Scientist: The target is a 4-vinyl reductase (4VR) domain-containing protein from Gammaproteobacteria, possibly just one domain of it: MYGVIFDFLRSYVIERHGGRDTWETLLNEAGIGYKVYFPVAQYPDEEIVTLATTAARMLKTPLPAVLEDFGHYAGPQLITYYDMFVRPEWRTFEVLENASARIHDAIHRYNPKRLPPKLVAERPEPNRLNLTYESERKLCMVAKGIIRGLKDHFGETVSIKETQCMHSGADCCRFELVRT

The starting nanobody, numbered sequentially along its chain, is: QVQLQESGGGLVQAGGSLRLSCAASGGTFRTLAMAWFRQAPGKAREFAAGIIWRSGLTDYEDSVKGRFTISRDNAKNTMYLQMNSLKPEDTAVYYCAAEALVFDEETDTISWTAYWGKGTQVTVSS

Modelled complex:
């Protein structure tokens, strides 16, 4: 998980869940203490899961719901954060397709020892997109939330069907998107 | 190509102060974070202080905490390090580092990469 996602988690907690005091309490309750997440550095996926699990406990909210709500917040934040690289004609599908391609190229050029990109996009029809997200299964709800956040950001009607959700031990999440 | 230019190093007596600057320029880029690293004679390069560009959130190595203050000017793509209560053990070459998203017009690609300055010498005499 890239550090920029943790900075969005901080912003999410501050804006939606009780301010800086809640973020500081969350870090302490998670056993992390004071920490700064640097954007292009990678951190264990377990660390964001630990923070979200702790937040879910503190908010008395199911973990999957917290993860999806965070993803929904983070989607538009990513568009704003990378706006100079997002073409004005792009919508939900184009953002997802180009995120897959550009992340793959950047990882291999910048750090050739890193694993391949976790996100694969396939466009079988103009109004359909299939996504495969290879990650720890607990993160599928973040990815689903991000997709929801993007479609809402662009004002598009997109159905999201999660197929073969792998929260119980498999290595990927699959989404079938249909734009109407 | 992104370039980093450090300034403000020099010789100072123990207990004195210096202010370092690092400006990022060149190419099409967005700064994500900047940091100061330092390398004392015979030692590895070590993190001293860093700042997240979007949030302004800062982090410090324990030995400089409370004495050093990092700050930024977003409009100038410039980071500053105010170093107070300097000790002889702070003697090092101080390197500016930047993490950036960079657009490469020739390949039509975006990269995430770190850039380093040439370093500036800080010498603290007893």
């Amino acid at each position: 998980m890239y550090g920029v996602i943790f900075d969005f988690l901080r912003s999410y907690v501050i804006e939606r869940h009780g301010g800086r005091d809640t973020w500081e309490t969350l870090l302490n309750e998670a056993g992390i203490g004071y920490k700064v997440y640097f954007p292009v550095a990678q951190y264990p996926d377990e660390e964001i899961v630990t923070l979200a699990t702790t937040a879910a406990r503190m908010l008395k909210t199911p973990l999957p719901a917290v993860l999806e709500d965070f993803g929904h917040y983070a989607g538009p934040q990513l568009i704003t954060y990378y706006d100079m690289f997002v073409r004005p004609e792009w919508r939900t599908f184009e953002v997802l397709e180009n995120a897959s391609a550009r992340i793959h190229d950047a990882i291999h050029r910048y750090n050739p020892k890193r694993l391949p990109p976790k996100l694969v996009a396939e466009r079988p029809e103009p109004n359909r997109l299939n996504l495969t997200y290879e990650s720890e299964r607990k993160l599928c709800m973040v990815a689903k939330g991000i997709i929801r956040g993007l479609k809402d950001h662009f004002g598009e009607t997109v159905s999201i069907k999660e197929t073969q959700c792998m929260h119980s031990g498999a290595d990927c999440c699959r989404f079938e998107l249909v734009r109407t | 190509q992104v370039q980093l230019q450090e300034s403000g190093g020099g010789l100072v007596q123990a207990g004195g102060s210096l202010r370092l600057s690092c400006a990022a320029s060149g190419g099409t880029f967005r700064t994500l974070a900047m940091a100061w690293f330092r390398q004392a004679p015979g030692k590895a390069r070590e993190f001293a202080a860093g700042i997240i560009w979007r949030s302004g959130l800062t982090d410090y190595e324990d030995s400089v905490k409370g004495r050093f203050t990092i700050s930024r000017d977003n409009a100038k793509n410039t980071m500053y390090l105010q170093m107070n209560s300097l000790k002889p053990e702070d003697t090092a070459v101080y390197y500016c580092a930047a993490e950036a998203l960079v657009f490469d017009e020739e390949t039509d690609t975006i990269s995430w990469t770190a850039y380093w300055g040439k370093g500036t010498q800080v010498t603290v005499s007893s």

Every structure and effect here is a computer prediction, with nothing measured in a lab.

What happens with F29D and L101E?

Colleague: The variant is predicted to impair binding, and the model cannot place it reliably. In the baseline, the binder's Phe29 in CDR1 only grazes the target's Met84, while Leu101 in CDR3 rests against the target's Tyr82 and Phe85. A carboxylate probably suits that aromatic patch poorly, though either mutation could be responsible.

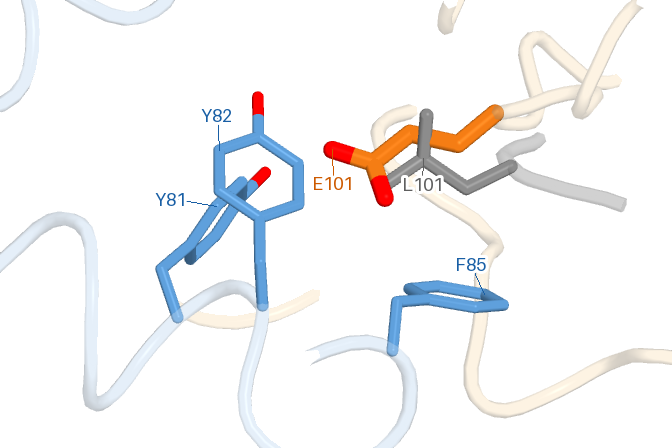
L101E laid onto the baseline pose, with the old side chain gray, the new one orange, and the target's Tyr81, Tyr82 and Phe85 blue. Dashes in these pictures mark polar contacts in a single prediction; only those that persist from model to model count as bonds in the text.

Scientist: How about R54I with W112L?

Colleague: The modelled interface deteriorates, leaving no dependable pose. The binder's Arg54, in CDR2, forms a salt bridge with the target's Asp7, hydrogen-bonds to Ser11 and lies against Phe8 and Tyr81. Isoleucine cannot supply those polar links. In CDR3, leucine also offers less surface than Trp112 to the target's Tyr2, Val40 and Tyr82.

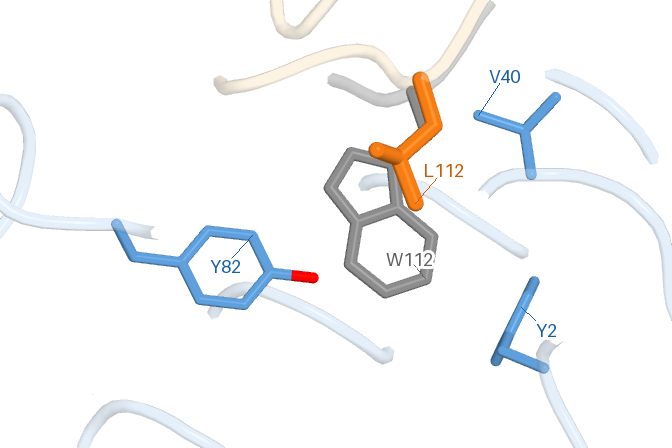
W112L beside the target's Tyr2, Val40 and Tyr82.

Scientist: And T28D with E99A?

Colleague: They are predicted to destabilize the complex, and the binder's position becomes uncertain. Its Thr28 hardly reaches the target, but Glu99 in CDR3 packs against the target's Val40 and hydrogen-bonds to its backbone. Alanine is probably too short for either role, although the new charge at 28 may also matter.

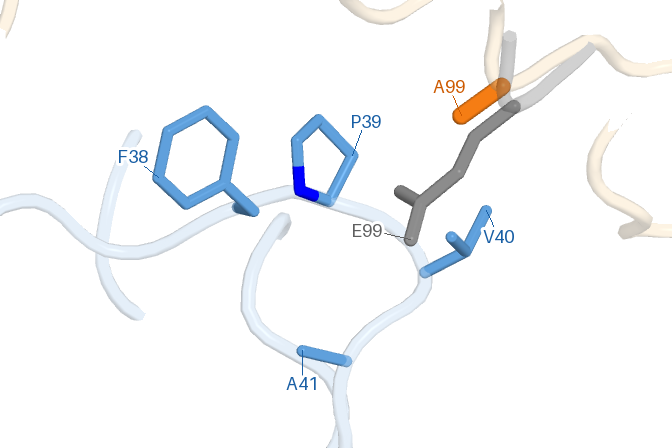
E99A near the target's Phe38, Pro39, Val40 and Ala41.

Scientist: What if it is E99F, together with T109G?

Colleague: Predicted binding is about unchanged, so the baseline stays. The binder's Phe99 still meets the target's Val40, without the hydrogen bond. Gly109 gives up threonine's hydrogen bond to the target's Arg109, and the binder's Trp112 loses the target's Tyr82. Neither bond seems essential here, perhaps because the phenyl ring's packing compensates.

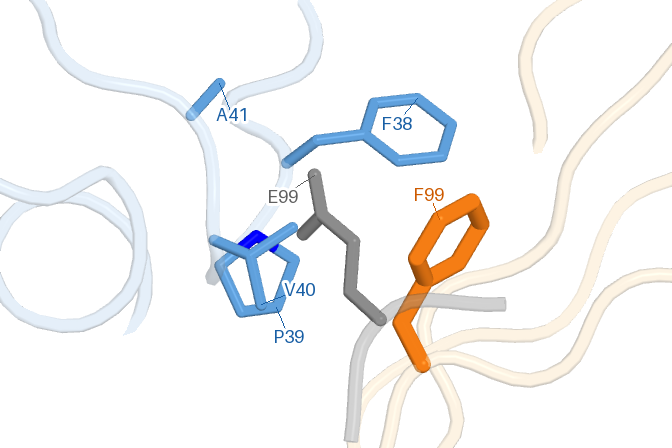
E99F near the target's Phe38, Pro39, Val40 and Ala41.

Scientist: What do D108S and T109S do in CDR3?

Colleague: They are predicted to impair binding, with no trustworthy pose. Serine cannot reproduce the salt bridge from the binder's Asp108 to the target's Arg87. Since the variant with glycine at binder position 109 holds level, the lost charge is the likelier cause, but that is an inference.

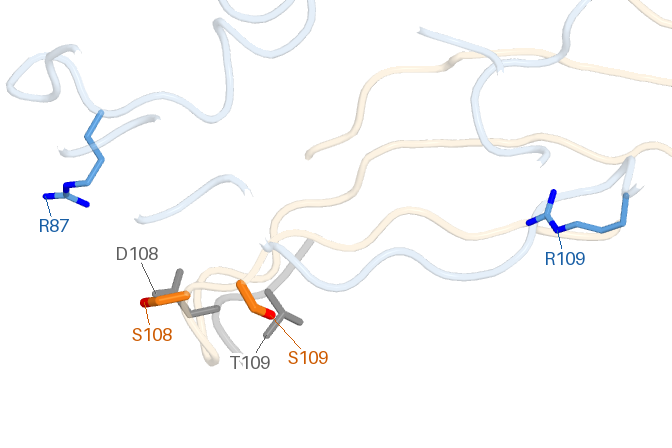
D108S and T109S with the target's Arg87 and Arg109.

Scientist: In CDR2, how do G50E and T58V fare?

Colleague: The modelled interface deteriorates sharply, and no clear pose emerges. The binder's Gly50 just brushes the target's Phe38, so glutamate may crowd a charge against that ring. Thr58 bonds to the target's Tyr34 through its backbone, which valine could in principle still do.

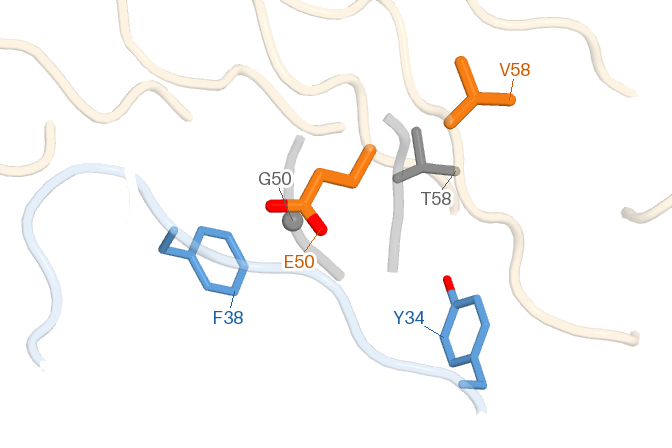
G50E and T58V with the target's Tyr34 and Phe38.

Scientist: What about I52V and W112F?

Colleague: They are predicted to improve binding greatly, and this variant becomes the baseline. The pose shifts. In CDR2, Val52 keeps the target's Phe38 and trades Val36 for Pro39. The binder's Phe112 retains the target's Val40, now packs against Ala101 and Ile103, and makes backbone hydrogen bonds with Arg102 and His104. The binder's Phe37 and Glu99 reach the target's Ile107, while its Phe47 leaves the target's Phe38. Smaller hydrophobic side chains may allow a closer fit, but neither mutation can be credited alone.

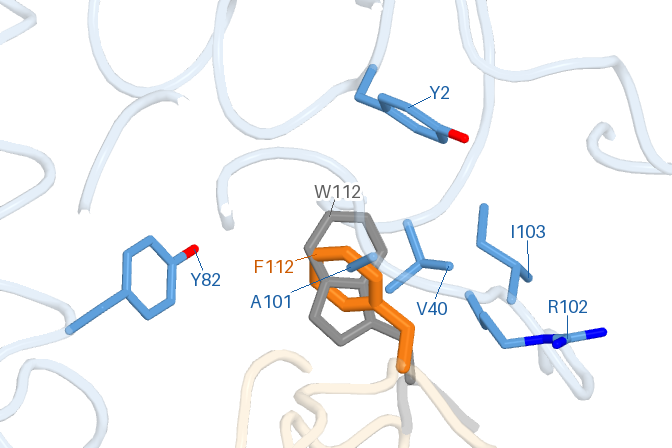
W112F among the target's Tyr2, Val40, Tyr82, Ala101, Arg102 and Ile103.

Scientist: On that baseline, what comes of R30E and I110D?

Colleague: They are predicted to destabilize the complex severely, and the pose is unresolved. The binder's Arg30, in CDR1, pairs with the target's Asp83 and hydrogen-bonds to the Tyr81 backbone, so glutamate would likely turn attraction into repulsion. In CDR3, aspartate puts a charge where Ile110 lies against the target's Phe85.

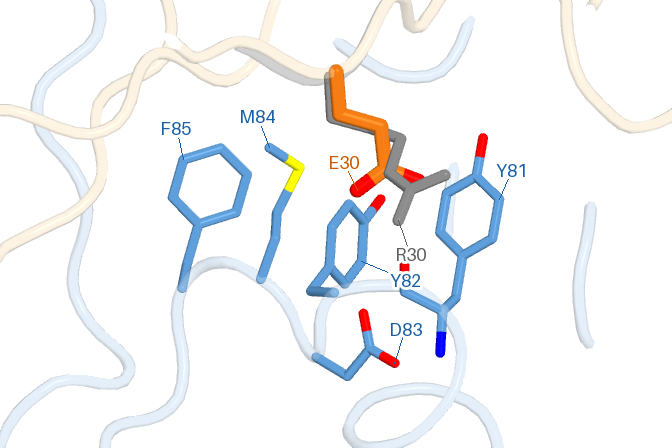
R30E laid onto the baseline pose, beside the target's Tyr81, Asp83, Met84 and Phe85.

Scientist: And T58A with A114I?

Colleague: The modelled interface improves, and both mutations are carried forward. The binder's Ala58 keeps the backbone bond to the target's Tyr34, so threonine's side chain appears unnecessary for it. In CDR3, Ala114 touches the target's Asp105 and Ala106, whereas Ile114 meets Tyr110. The pose moves again, bringing the binder's Leu101 against the target's Ile103 and Ile107, though its Phe37 loses Ile107. Better hydrophobic packing is a plausible explanation.

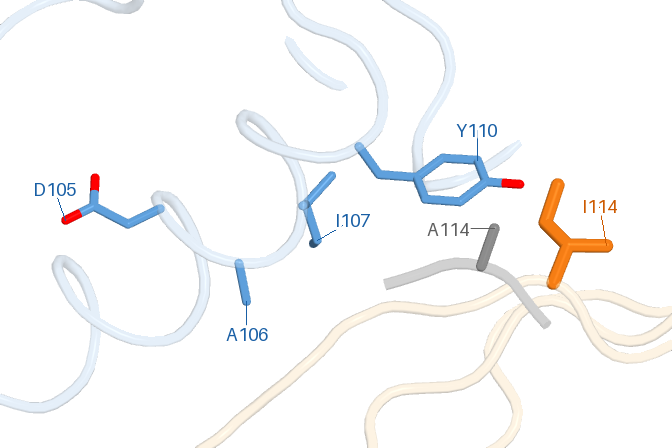
A114I with the target's Asp105, Ala106, Ile107 and Tyr110.

Scientist: What is the effect of R30M and I110E?

Colleague: They are predicted to impair binding heavily, with no reliable placement. Methionine might preserve Arg30's packing against the target's Met84 and Phe85, but not its salt bridge to Asp83. Glutamate replaces Ile110's nonpolar contact with the target's Phe85 and Arg102. As before, losing the arginine cannot be separated from adding the acid.

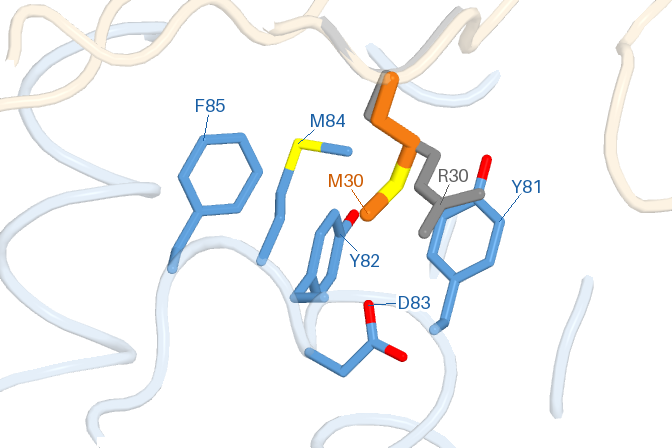
R30M laid onto the baseline pose, beside the target's Tyr81, Asp83, Met84 and Phe85.

Scientist: How do L101I and F103R turn out?

Colleague: They are predicted to stabilize the complex, making this the baseline. The binder's Ile101 keeps the target's Tyr82 and Phe85, and exchanges Ile103 and Ile107 for Met84. Where Phe103 leans on the target's Phe85, Arg103 lies along Met84 and hydrogen-bonds to its backbone. The binder's Glu99 also gains a hydrogen bond to the target's Tyr110. These gains apparently outweigh the loss of the salt bridge from the binder's Asp108, so that bridge looks dispensable in this setting.

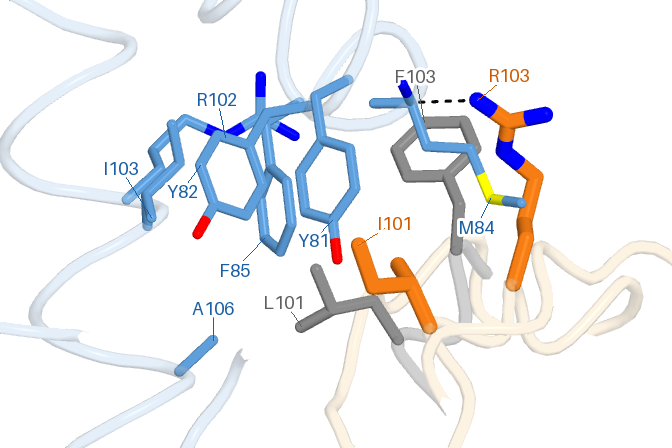
L101I and F103R with target residues including Tyr82, Met84, Phe85 and Ile103.

Scientist: In CDR1, what about T28P and L32R?

Colleague: The modelled interface deteriorates markedly. The binder's Pro28, like threonine, only skims the target's Met84. Arg32 keeps leucine's packing against the target's Pro39 and Tyr81 and adds a hydrogen bond to the Tyr81 backbone. However, the binder's Arg30 loses its own bond there, and Glu99 loses the target's Tyr110, although Asp108 regains its salt bridge. The contacts don't fully explain so large a drop; a charge in a hydrophobic spot or a stiffened loop may contribute.

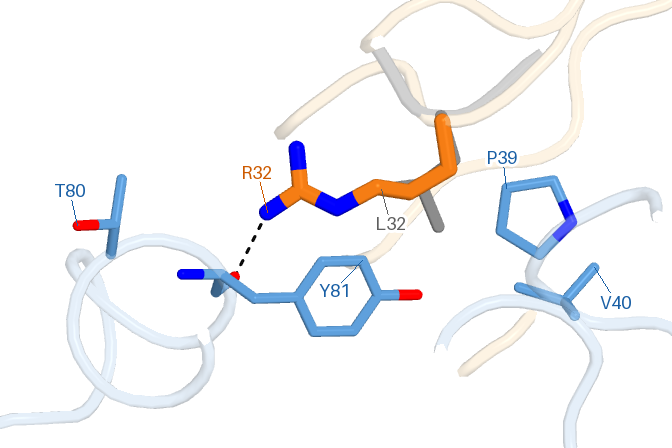
L32R with the target's Pro39, Val40, Thr80 and Tyr81.

Scientist: And R54N with I101W?

Colleague: That pair is predicted to impair binding substantially. In the baseline, the binder's Arg54 engages the target's Asp7, Phe8, Ser11, Gln77 and Tyr81, whereas the shorter, neutral asparagine scarcely reaches Asp7. Trp101 keeps the target's Tyr82 and Phe85 but loses Met84. Its bulk may also disturb its neighbors, since Glu99 leaves the target's Tyr110 and Phe112 leaves Tyr82.

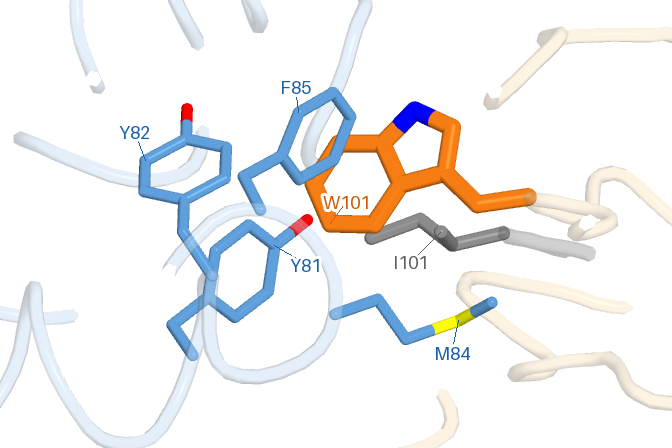
I101W with the target's Tyr81, Tyr82, Met84 and Phe85.

Scientist: What happens with R30E and R54G?

Colleague: They are predicted to destabilize the complex greatly, and the model settles on no convincing pose. The binder loses the arginines that pair with the target's Asp83 and Asp7. Every variant replacing either one fares worse, which suggests they are anchors, though none changes one in isolation.

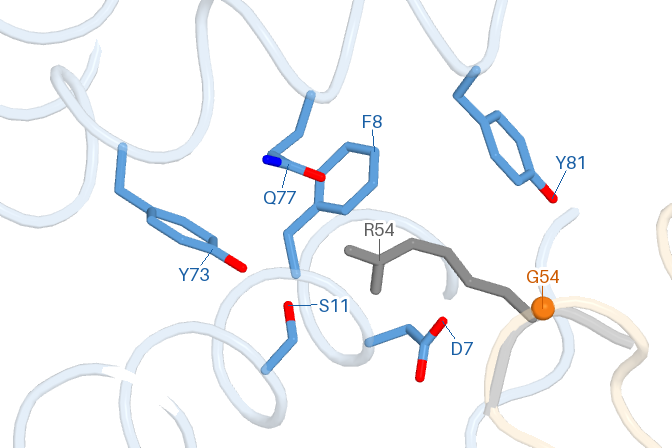
R54G laid onto the baseline pose, with the target's Asp7, Phe8, Ser11, Tyr73, Gln77 and Tyr81.

Scientist: And F29V with G50V?

Colleague: The modelled interface deteriorates steeply, again with an uncertain pose. The binder's Phe29 and Gly50 make only glancing contact with the target's Met84 and Phe38, so lost contacts explain little. Phe29 may support the shape of CDR1, and position 50 may have no room for these larger side chains.

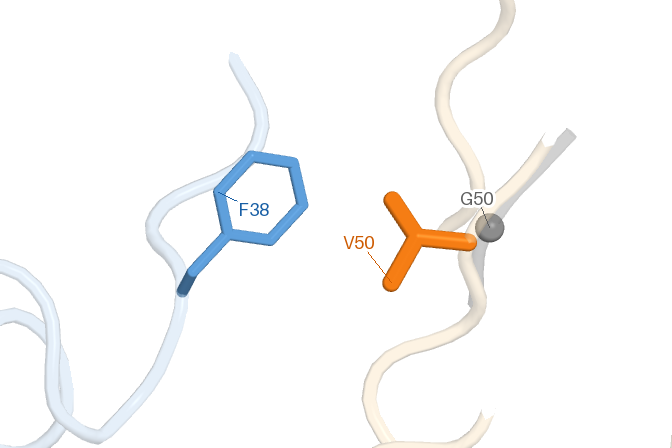
G50V beside the target's Phe38.

Scientist: Which design comes out best overall?

Colleague: The one carrying I52V, T58A, L101I, F103R, W112F and A114I, which has a confidently modelled interface and is predicted to bind far better than the start: QVQLQESGGGLVQAGGSLRLSCAASGGTFRTLAMAWFRQAPGKAREFAAGIVWRSGLADYEDSVKGRFTISRDNAKNTMYLQMNSLKPEDTAVYYCAAEAIVRDEETDTISFTIYWGKGTQVTVSS

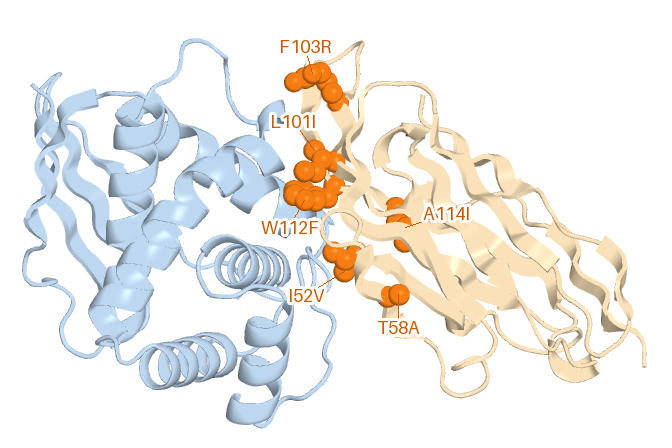
The final complex, with the target pale blue, the binder pale orange and the side chains that differ from the start as orange spheres.

Scientist: So what does this target want from a binder?

Colleague: Mutations come in pairs, so single positions remain inferences. The predictions favor arginines at binder positions 30 and 54, facing the target's Asp83 and Asp7, and another at 103, bonding to the Met84 backbone.

They also favor moderately sized hydrophobic side chains. The binder's Leu32 and Val52 cover the target's loop around Pro39, Ile101 and Ile110 meet Met84 and Phe85, and Phe112 sits among Val40, Tyr82, Phe85 and the helix carrying Ile107. The binder's Glu99 bonds to the target's Tyr110, while alanine at 58 suffices for the backbone bond to Tyr34.

The predictions argue against replacing Arg30 or Arg54, putting charges at binder positions 32, 101 or 110, or using tryptophan at 101. They also favor keeping Phe29 and Gly50, despite how little either touches the target.